The target is a bacterial glyoxalase.

Target sequence: MVHLGNHLKMMLDRSLRVRAREFYHGLLECKVLASPMPDLDLYEFADGVVLGLFIVDDRAAVLSETDHLKAAWLEIKVDDPAAWKARLEAFGVREVAFPDPSRFFFHAPGGQVFRLAPIDGGL

Starting minibinder sequence: GNEDLYEYVDIKLDGKLKAFIAFTKKKIVYDVDEDVTDEELDEIVEKVKDALVKAFDLDSVDEIDFPEPEPVPGSEDGNPRRFDGKIIK

Modelled complex:
């Protein structure tokens, strides 16, 4: 039996490190975990999933915003999708176009694509 | 506890996050927002020093080896991206 673990890693350009902290910690209310490395930021979601951002100085080591459309897309689940969409829009996330207008997809700082979904919603 | 883990202190100017410090007992690193002006950088550096004096219960800022920031290669505005510091005493 194989389980998918609860730790995710992605690369982030150093110029976006403060903006990403405003997003994951400030807006999404992730806990900031103590890290074993100075260039690894750990953000824990309410359900215990940990997103690790490796901070890099080489822009060739990160995906462009457009190239994130070709990579894995993630999902955040929230208790009030309308309220959270308004908060995300006020923060200034860039919407990802999608054929079904009932679904909201956006780029987080650094380009990672997330779907905003209700806690009790299906796939 | 785990004294080699990096802890964080946020640095805000007028309620906006502009920088933060990552530190252990022996190493100090901080990162600054790309859009920081020279005047803001001076204020941020003073706040970083004050936060470290408080965090380590130091007598003064002189107990901190605070190397001058160097621009990240390719940075046009010379904003510090990261530098290492340490407790001198």
């Amino acid at each position: 039996m194989v389980h998918l673990g609860n730790h995710l890693k992605m690369m982030l350009d150093r110029s976006l490190r403060v903006r990403a902290r405003e997003f994951y910690h400030g807006l999404l209310e992730c806990k900031v975990l103590a890290s074993p490395m100075p260039d690894l930021d750990l953000y824990e979601f309410a359900d215990g999933v940990v997103l690790g951002l490796f901070i890099v100085d080489d822009r060739a080591a990160v995906l462009s915003e457009t190239d994130h459309l070709k990579a894995a897309w993630l999902e955040i689940k929230v208790d009030d999708p309308a309220a959270w969409k308004a908060r995300l829009e006020a923060f200034g996330v860039r919407e990802v176009a999608f054929p079904d207008p009932s679904r909201f997809f956006f780029h987080a700082p650094g380009g990672q694509v997330f779907r905003l979904a209700p806690i009790d919603g299906g796939l | 506890g785990n004294e080699d883990l990096y802890e964080y202190v946020d640095i805000k100017l007028d309620g906006k996050l502009k920088a933060f410090i990552a530190f252990t007992k022996k190493k100090i690193v901080y990162d600054v927002d790309e859009d920081v002006t020279d005047e803001e950088l001076d204020e941020i550096v003073e706040k970083v020093k004050d936060a470290l004096v408080k965090a380590f219960d130091l007598d003064s800022v002189d107990e901190i080896d605070f190397p001058e920031p160097e621009p990240v290669p390719g940075s046009e505005d010379g904003n510090p991206r990261r530098f290492d510091g340490k407790i001198i005493k």

The structures and binding outcomes here are all computed predictions, so experiments might show something different.

Q: The first step makes E3Y and L5K in a binder loop. E3 has no steady target contact, while L5 rests against target A34, S35 and P36. Is the pair predicted to help binding, hinder it, or neither?

A: It is a predicted help, and both mutations are kept. Y3 makes no steady contact, and K5 holds target A34 and S35 but leaves P36. Binder Y8 also loses its contact with target R21 and its hydrogen bond to target D41. These contacts do not explain the gain.

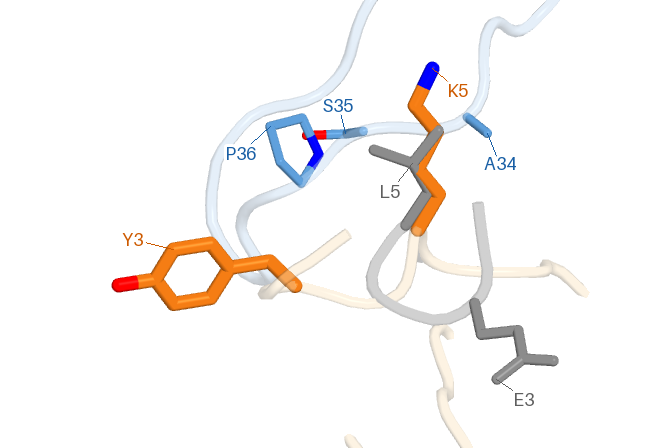
L5K and E3Y with target A34, S35 and P36, showing old side chains in gray, new ones in orange and target residues in blue. These views use one predicted model apiece and draw its polar contacts as dashes; the text counts only contacts that most of the models share.

Q: Next come D33E and E34M in the binder's third strand. D33 lies against target V18, and E34 grazes target S15 and L16. Is this variant expected to bind more tightly than the best design so far?

A: Yes, tighter binding is predicted, and both mutations carry forward. E33 lies against target R14 and R17 and forms salt bridges with both, while M34 only brushes target V18. Binder Y8 regains target R21, and binder D35 and V72 meet target V18 and R14, respectively. Binder D31 lets go of target R14, and binder Y6 of target P36. Glutamate's extra methylene probably helps it reach the arginines, though neither mutation is tested alone.

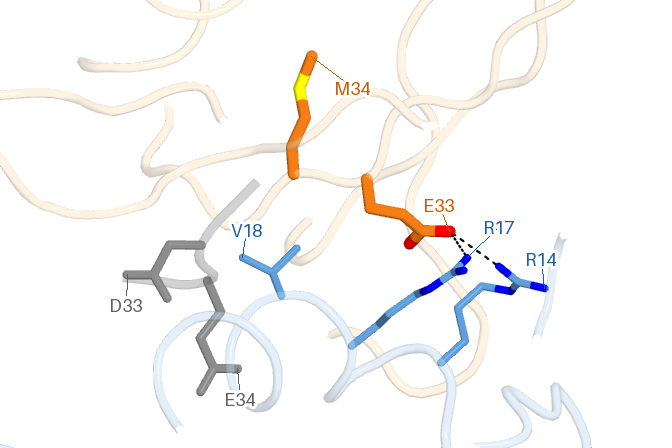
D33E and E34M with target R14, R17 and V18, the old binder laid onto the new pose.

Q: D4S and T24N alter binder loops. D4 skims target S35 and P36, and T24 has no lasting target contact. Does predicted binding improve on the best design so far?

A: No, predicted binding declines sharply, and the pair is dropped. The variant cannot be placed reliably on the target, a result that the sparse contacts of the old residues leave unexplained.

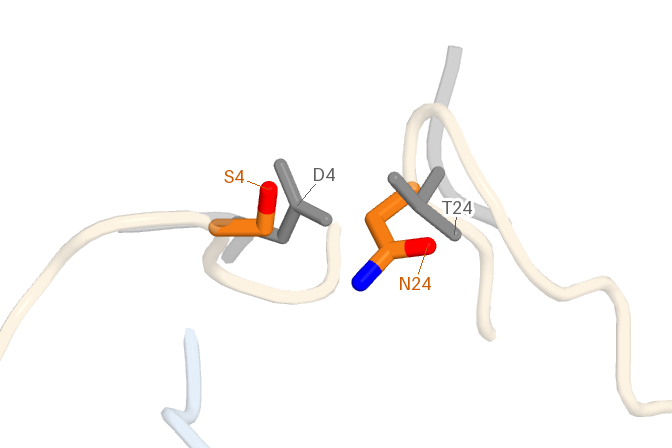
D4S and T24N, with no target residue near enough to be drawn.

Q: Binder Y8, in the first strand, lies against target R21 and V32. Binder F20, in the second, covers target R17, V18 and R21. What is your verdict on Y8V with F20W: a predicted help, a hindrance, or neither?

A: A large predicted hindrance, with no dependable bound structure. Valine may be too short to replace the tyrosine ring, and tryptophan may be too bulky against the target helix. Either could be responsible.

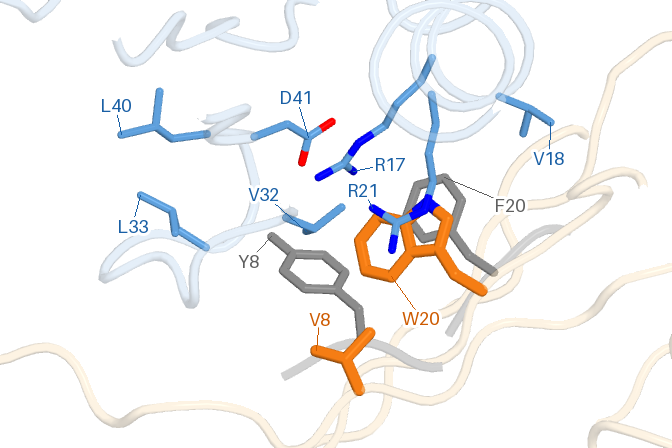
Y8V and F20W laid onto the earlier pose, with target residues including R17, V18, R21 and V32.

Q: D31E and E33K change the binder's third strand, where D31 just reaches target P38 and E33 pairs with target R14 and R17. Is the modelled binding tighter than that of the best design so far?

A: No, it is modelled as far weaker, and no clear binding position emerges. Lysine puts a positive charge where an acid paired with two arginines, so repulsion is a likely cause, although D31E may contribute.

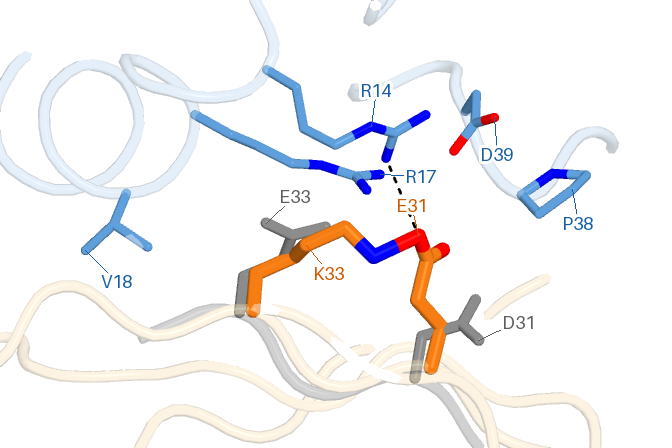
E33K and D31E with target R14, R17, V18, P38 and D39.

Q: Y8K replaces the binder ring beside target R21 and V32, and P73Y replaces a loop proline touching target D57. Compared with the best design so far, has predicted binding improved?

A: No, predicted binding falls steeply, leaving no trustworthy arrangement to inspect. Lysine removes an aromatic surface and brings positive charge near target R21, both plausibly harmful. Losing proline may also loosen the binder loop.

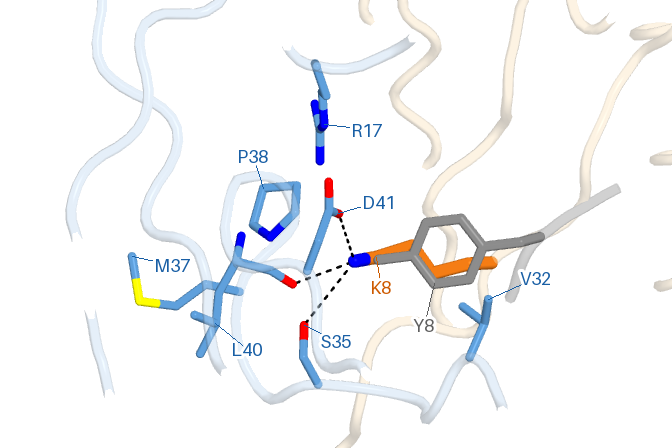
Y8K with target residues including R17, V32, L40 and D41.

Q: Binder Y3 has no steady partner on the target, and binder K18, in the second strand, only brushes target V18. Would you expect Y3H with K18F to help binding, hinder it, or neither?

A: The pair is predicted to hinder binding greatly, and the binder's placement becomes uncertain. Neither old residue does much at the interface, so the contacts offer no explanation.

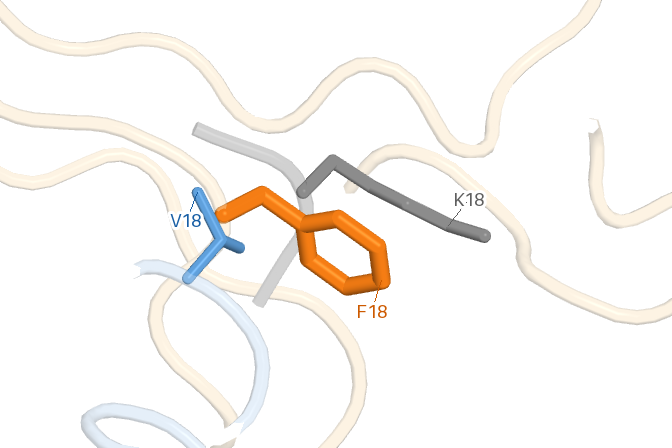
K18F laid onto the earlier pose, beside target V18.

Q: This step combines Y3K with F20D. Binder Y3 lacks a steady contact, while F20 sits against target R17, V18 and R21. Is the variant predicted to bind more tightly than the best design so far?

A: No, much less tightly in the prediction, which settles on no convincing complex. Aspartate might seem suited to two arginines, but this patch probably favors a ring that covers target V18 and the arginines' hydrocarbon stems. Y3K may share the blame.

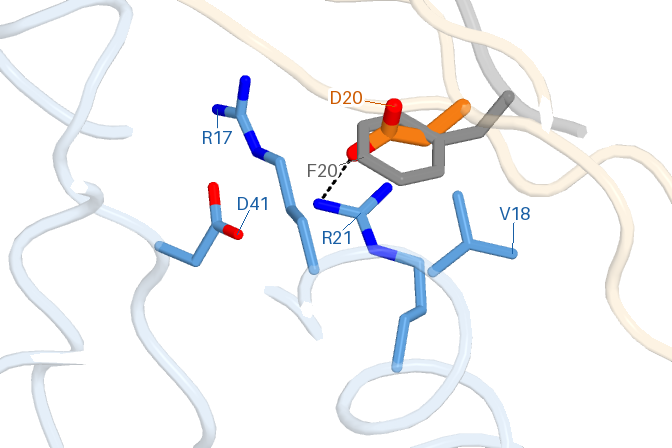
F20D with target R17, V18, R21 and D41.

Q: K5L restores the binder's original leucine where lysine touches target A34, and F20V shrinks the side chain facing target R17, V18 and R21. Does computed binding improve over the best design so far?

A: No, computed binding is far worse, with no reliable bound position. Valine is hydrophobic but probably cannot span the patch as phenylalanine does. Its effect cannot be separated from that of K5L.

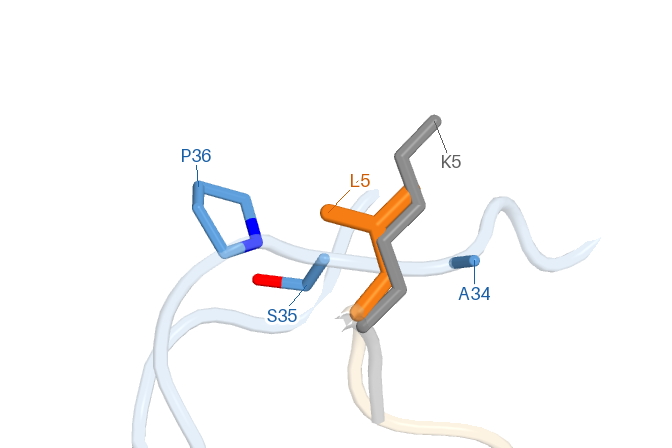
K5L with target A34, S35 and P36.

Q: Binder D4 lightly touches target S35 and P36, and binder D31 grazes target P38. Are D4S and D31Y together a predicted help to binding, a hindrance, or neither?

A: A severe predicted hindrance, and the new contacts cannot be read with confidence. Tyrosine might crowd the interface, and removing two acids might lessen attraction to this arginine-rich site, but the faint original contacts establish neither idea.

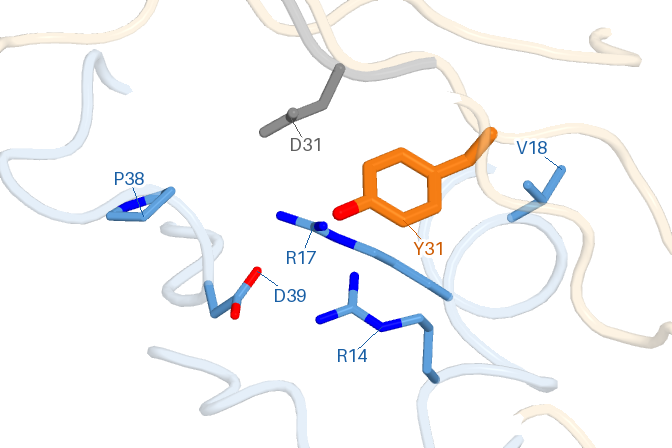
D31Y laid onto the earlier pose, with target R14, R17, V18, P38 and D39.

Q: Y8L changes the binder residue against target R21 and V32, while G74W replaces a loop glycine whose backbone hydrogen-bonds to target R59. Is binding expected to be tighter than in the best design so far?

A: No, it is expected to be far weaker, and no well-defined complex results. Valine, lysine and leucine at binder position 8 all accompany large losses, which suggests that the ring matters. Each comes with a second mutation, however, and here tryptophan could strain a loop that relies on glycine's flexibility.

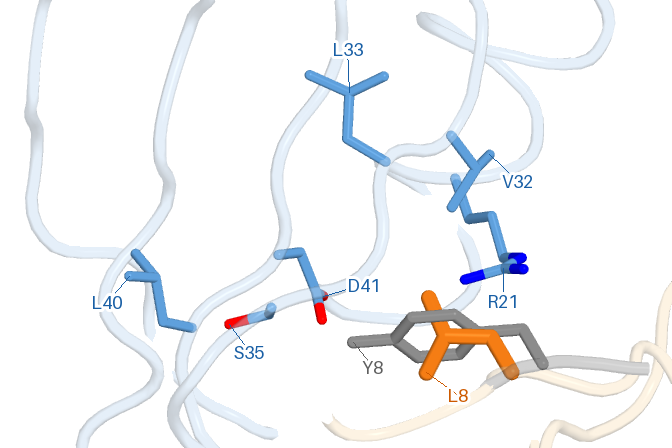
Y8L with target residues including R21, V32, L40 and D41.

Q: Y3A trims a binder residue with no steady target contact, and K16V replaces a second-strand lysine lying against target E22. Has predicted binding improved relative to the best design so far?

A: No, predicted binding has declined greatly. A3 has no steady contact either, and V16 hardly reaches target E22. Binder E33 loses its salt bridge to target R14 and its close fit against R14 and R17, while binder D31 pairs with both arginines. A long, positive side chain probably suits target E22 better, and its loss may shift the interface, though Y3A could also matter.

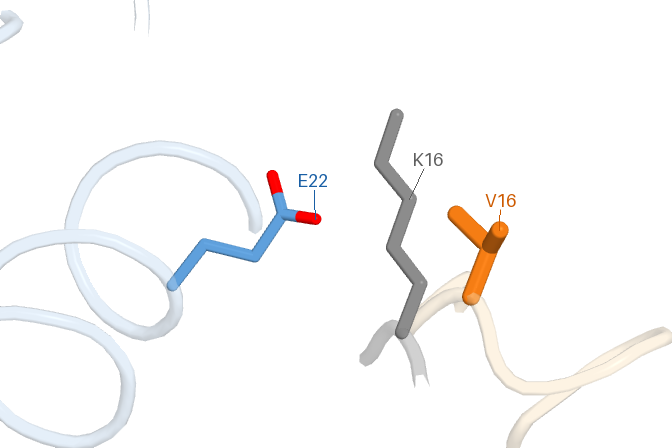
K16V beside target E22.

Q: D4S now comes with P80A. Binder D4 skims target S35 and P36, and binder P80, in the fourth strand, rests on target S15. What is the predicted verdict for binding: help, hindrance, or neither?

A: A predicted help, so both mutations join the best design so far. S4 brushes target P36, A80 keeps the contact with target S15, and binder P73 leaves target D57. Alanine may suit a strand better than proline, but the contacts show no clear cause. Since D4S also appears in two unsuccessful pairs, suspicion there shifts toward T24N and D31Y.

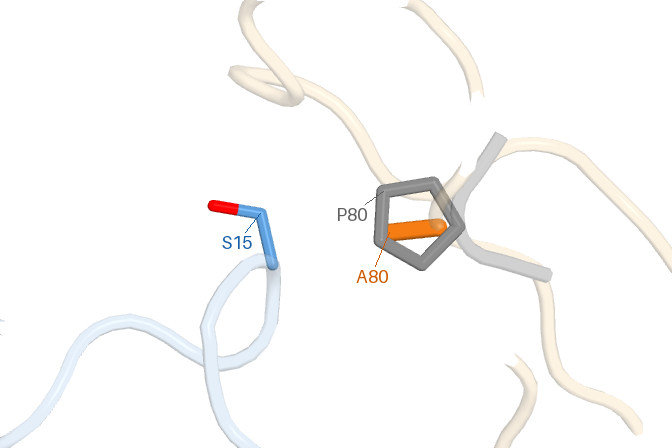
P80A beside target S15.

Q: Binder K5 touches target A34 and S35, and binder R82, in the fourth strand, lies against target R14 despite their like charges. Is the K5L and R82H variant predicted to bind more tightly than the best design so far?

A: No, it is predicted to bind far less tightly. L5 touches target A34 and P36, and H82 stays against target R14 and hydrogen-bonds to it. Binder E33, however, cedes its salt bridge with R14 to binder D31 and no longer nestles against target R14 or R17. That rearrangement may outweigh any relief of repulsion.

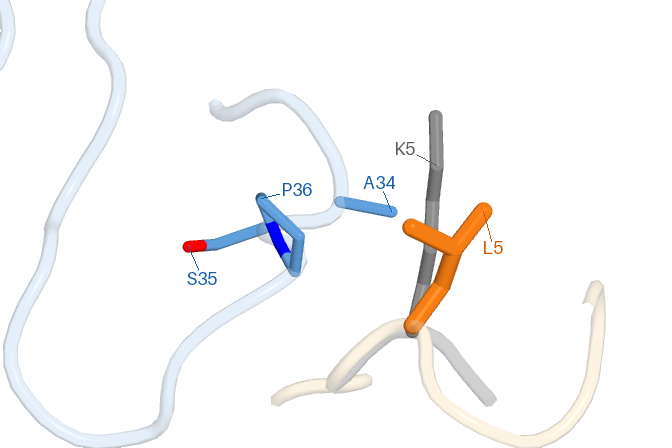
K5L beside target A34, S35 and P36.

Q: L17Y enlarges a second-strand binder residue tucked against target V18, R21 and E22, and A80G removes the methyl group at target S15. Does modelled binding improve on the best design so far?

A: No, modelled binding drops a long way, and the binder finds no secure position. Tyrosine may not fit where leucine meets the helix, and glycine may both give up contact and destabilize its strand.

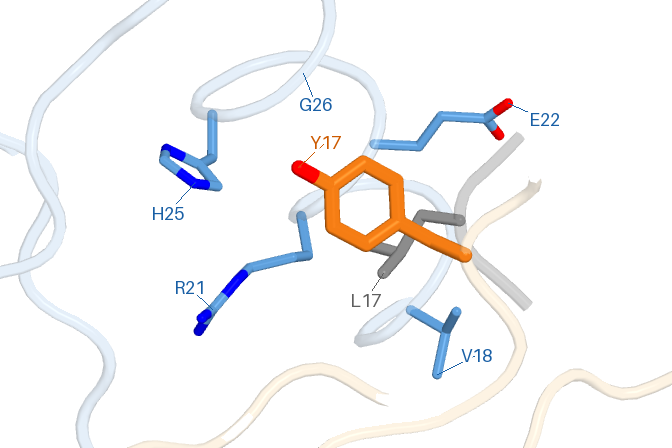
L17Y with target V18, R21, E22, H25 and G26.

Q: Binder E33 forms salt bridges with target R14 and R17, and binder R82 sits against that same R14. Is E33L with R82K expected to help binding, hinder it, or neither?

A: It is expected to be a major hindrance, and the bound structure is too uncertain to interpret. Leucine cannot form salt bridges, while lysine keeps a positive charge near target R14. As with E33K, losing the acid is a plausible cause, though not an isolated one.

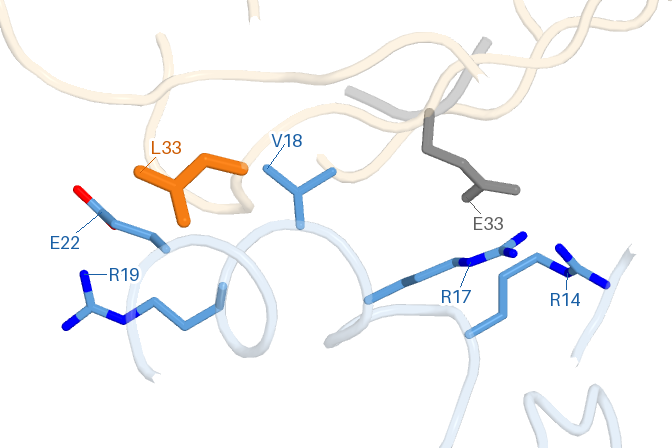
E33L laid onto the earlier pose, with target R14, R17, V18, R19 and E22.

Q: P73E changes a binder loop proline that now grazes target D13 and S15, and R82H replaces the binder arginine against target R14. Is predicted binding improved over the best design so far?

A: No, predicted binding is much poorer. E73 only skims target D57, and H82 again touches and hydrogen-bonds to target R14. Binder D31 takes over the R14 salt bridge from binder E33, and binder Y8 loses target R21. Both R82H variants show this exchange of acids, hinting that histidine unsettles the arrangement, though each carries another mutation.

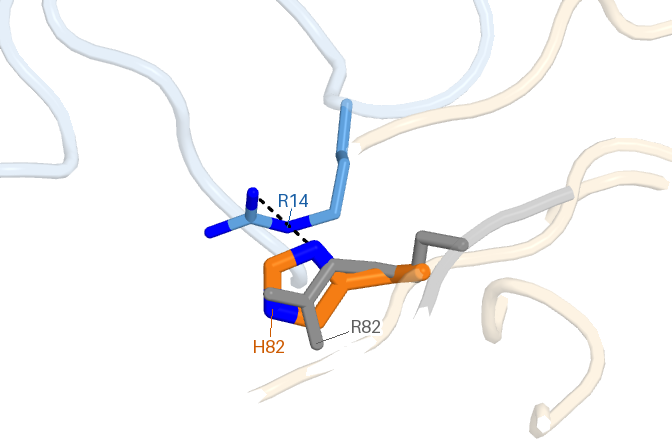
R82H beside target R14.

The best design overall carries E3Y, D4S, L5K, D33E, E34M and P80A. It is predicted to bind far better than the starting design, and its interface is modelled with confidence.

Final sequence: GNYSKYEYVDIKLDGKLKAFIAFTKKKIVYDVEMDVTDEELDEIVEKVKDALVKAFDLDSVDEIDFPEPEPVPGSEDGNARRFDGKIIK

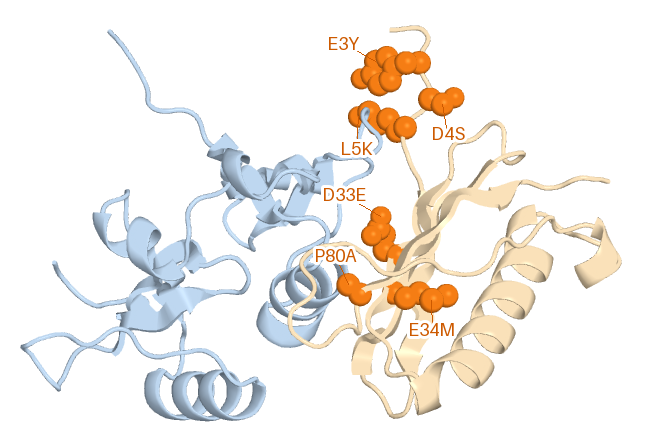
The whole final complex, with the target in pale blue, the binder in pale orange and side chains that differ from the start as orange spheres.

The predictions favor a binder that meets this target's arginines with both acids and nonpolar surface, although paired mutations make each single preference an inference. Glutamate at binder position 33 reaches target R14 and R17, and the unchanged binder D10 pairs with target R21. Binder F20 and L17 cover the target helix around V18 and R21, and binder Y8 spans target R21 and V32. The favored side chains there are a phenyl ring, a medium aliphatic group and a tyrosine ring, respectively.

Around that core, binder Y6 makes a backbone hydrogen bond with target S35 and lies along target P36, M37 and P38. The predictions also favor binder lysines at position 5, by target A34 and S35, and position 16, by target E22, along with alanine at position 80 against target S15. Binder R82 stays despite the like charge of target R14.

The predictions argue against a positive or nonpolar residue at binder position 33, resizing the side chains at positions 8, 17 and 20, and changes that draw binder E33 away from target R14, even when another acid takes its place.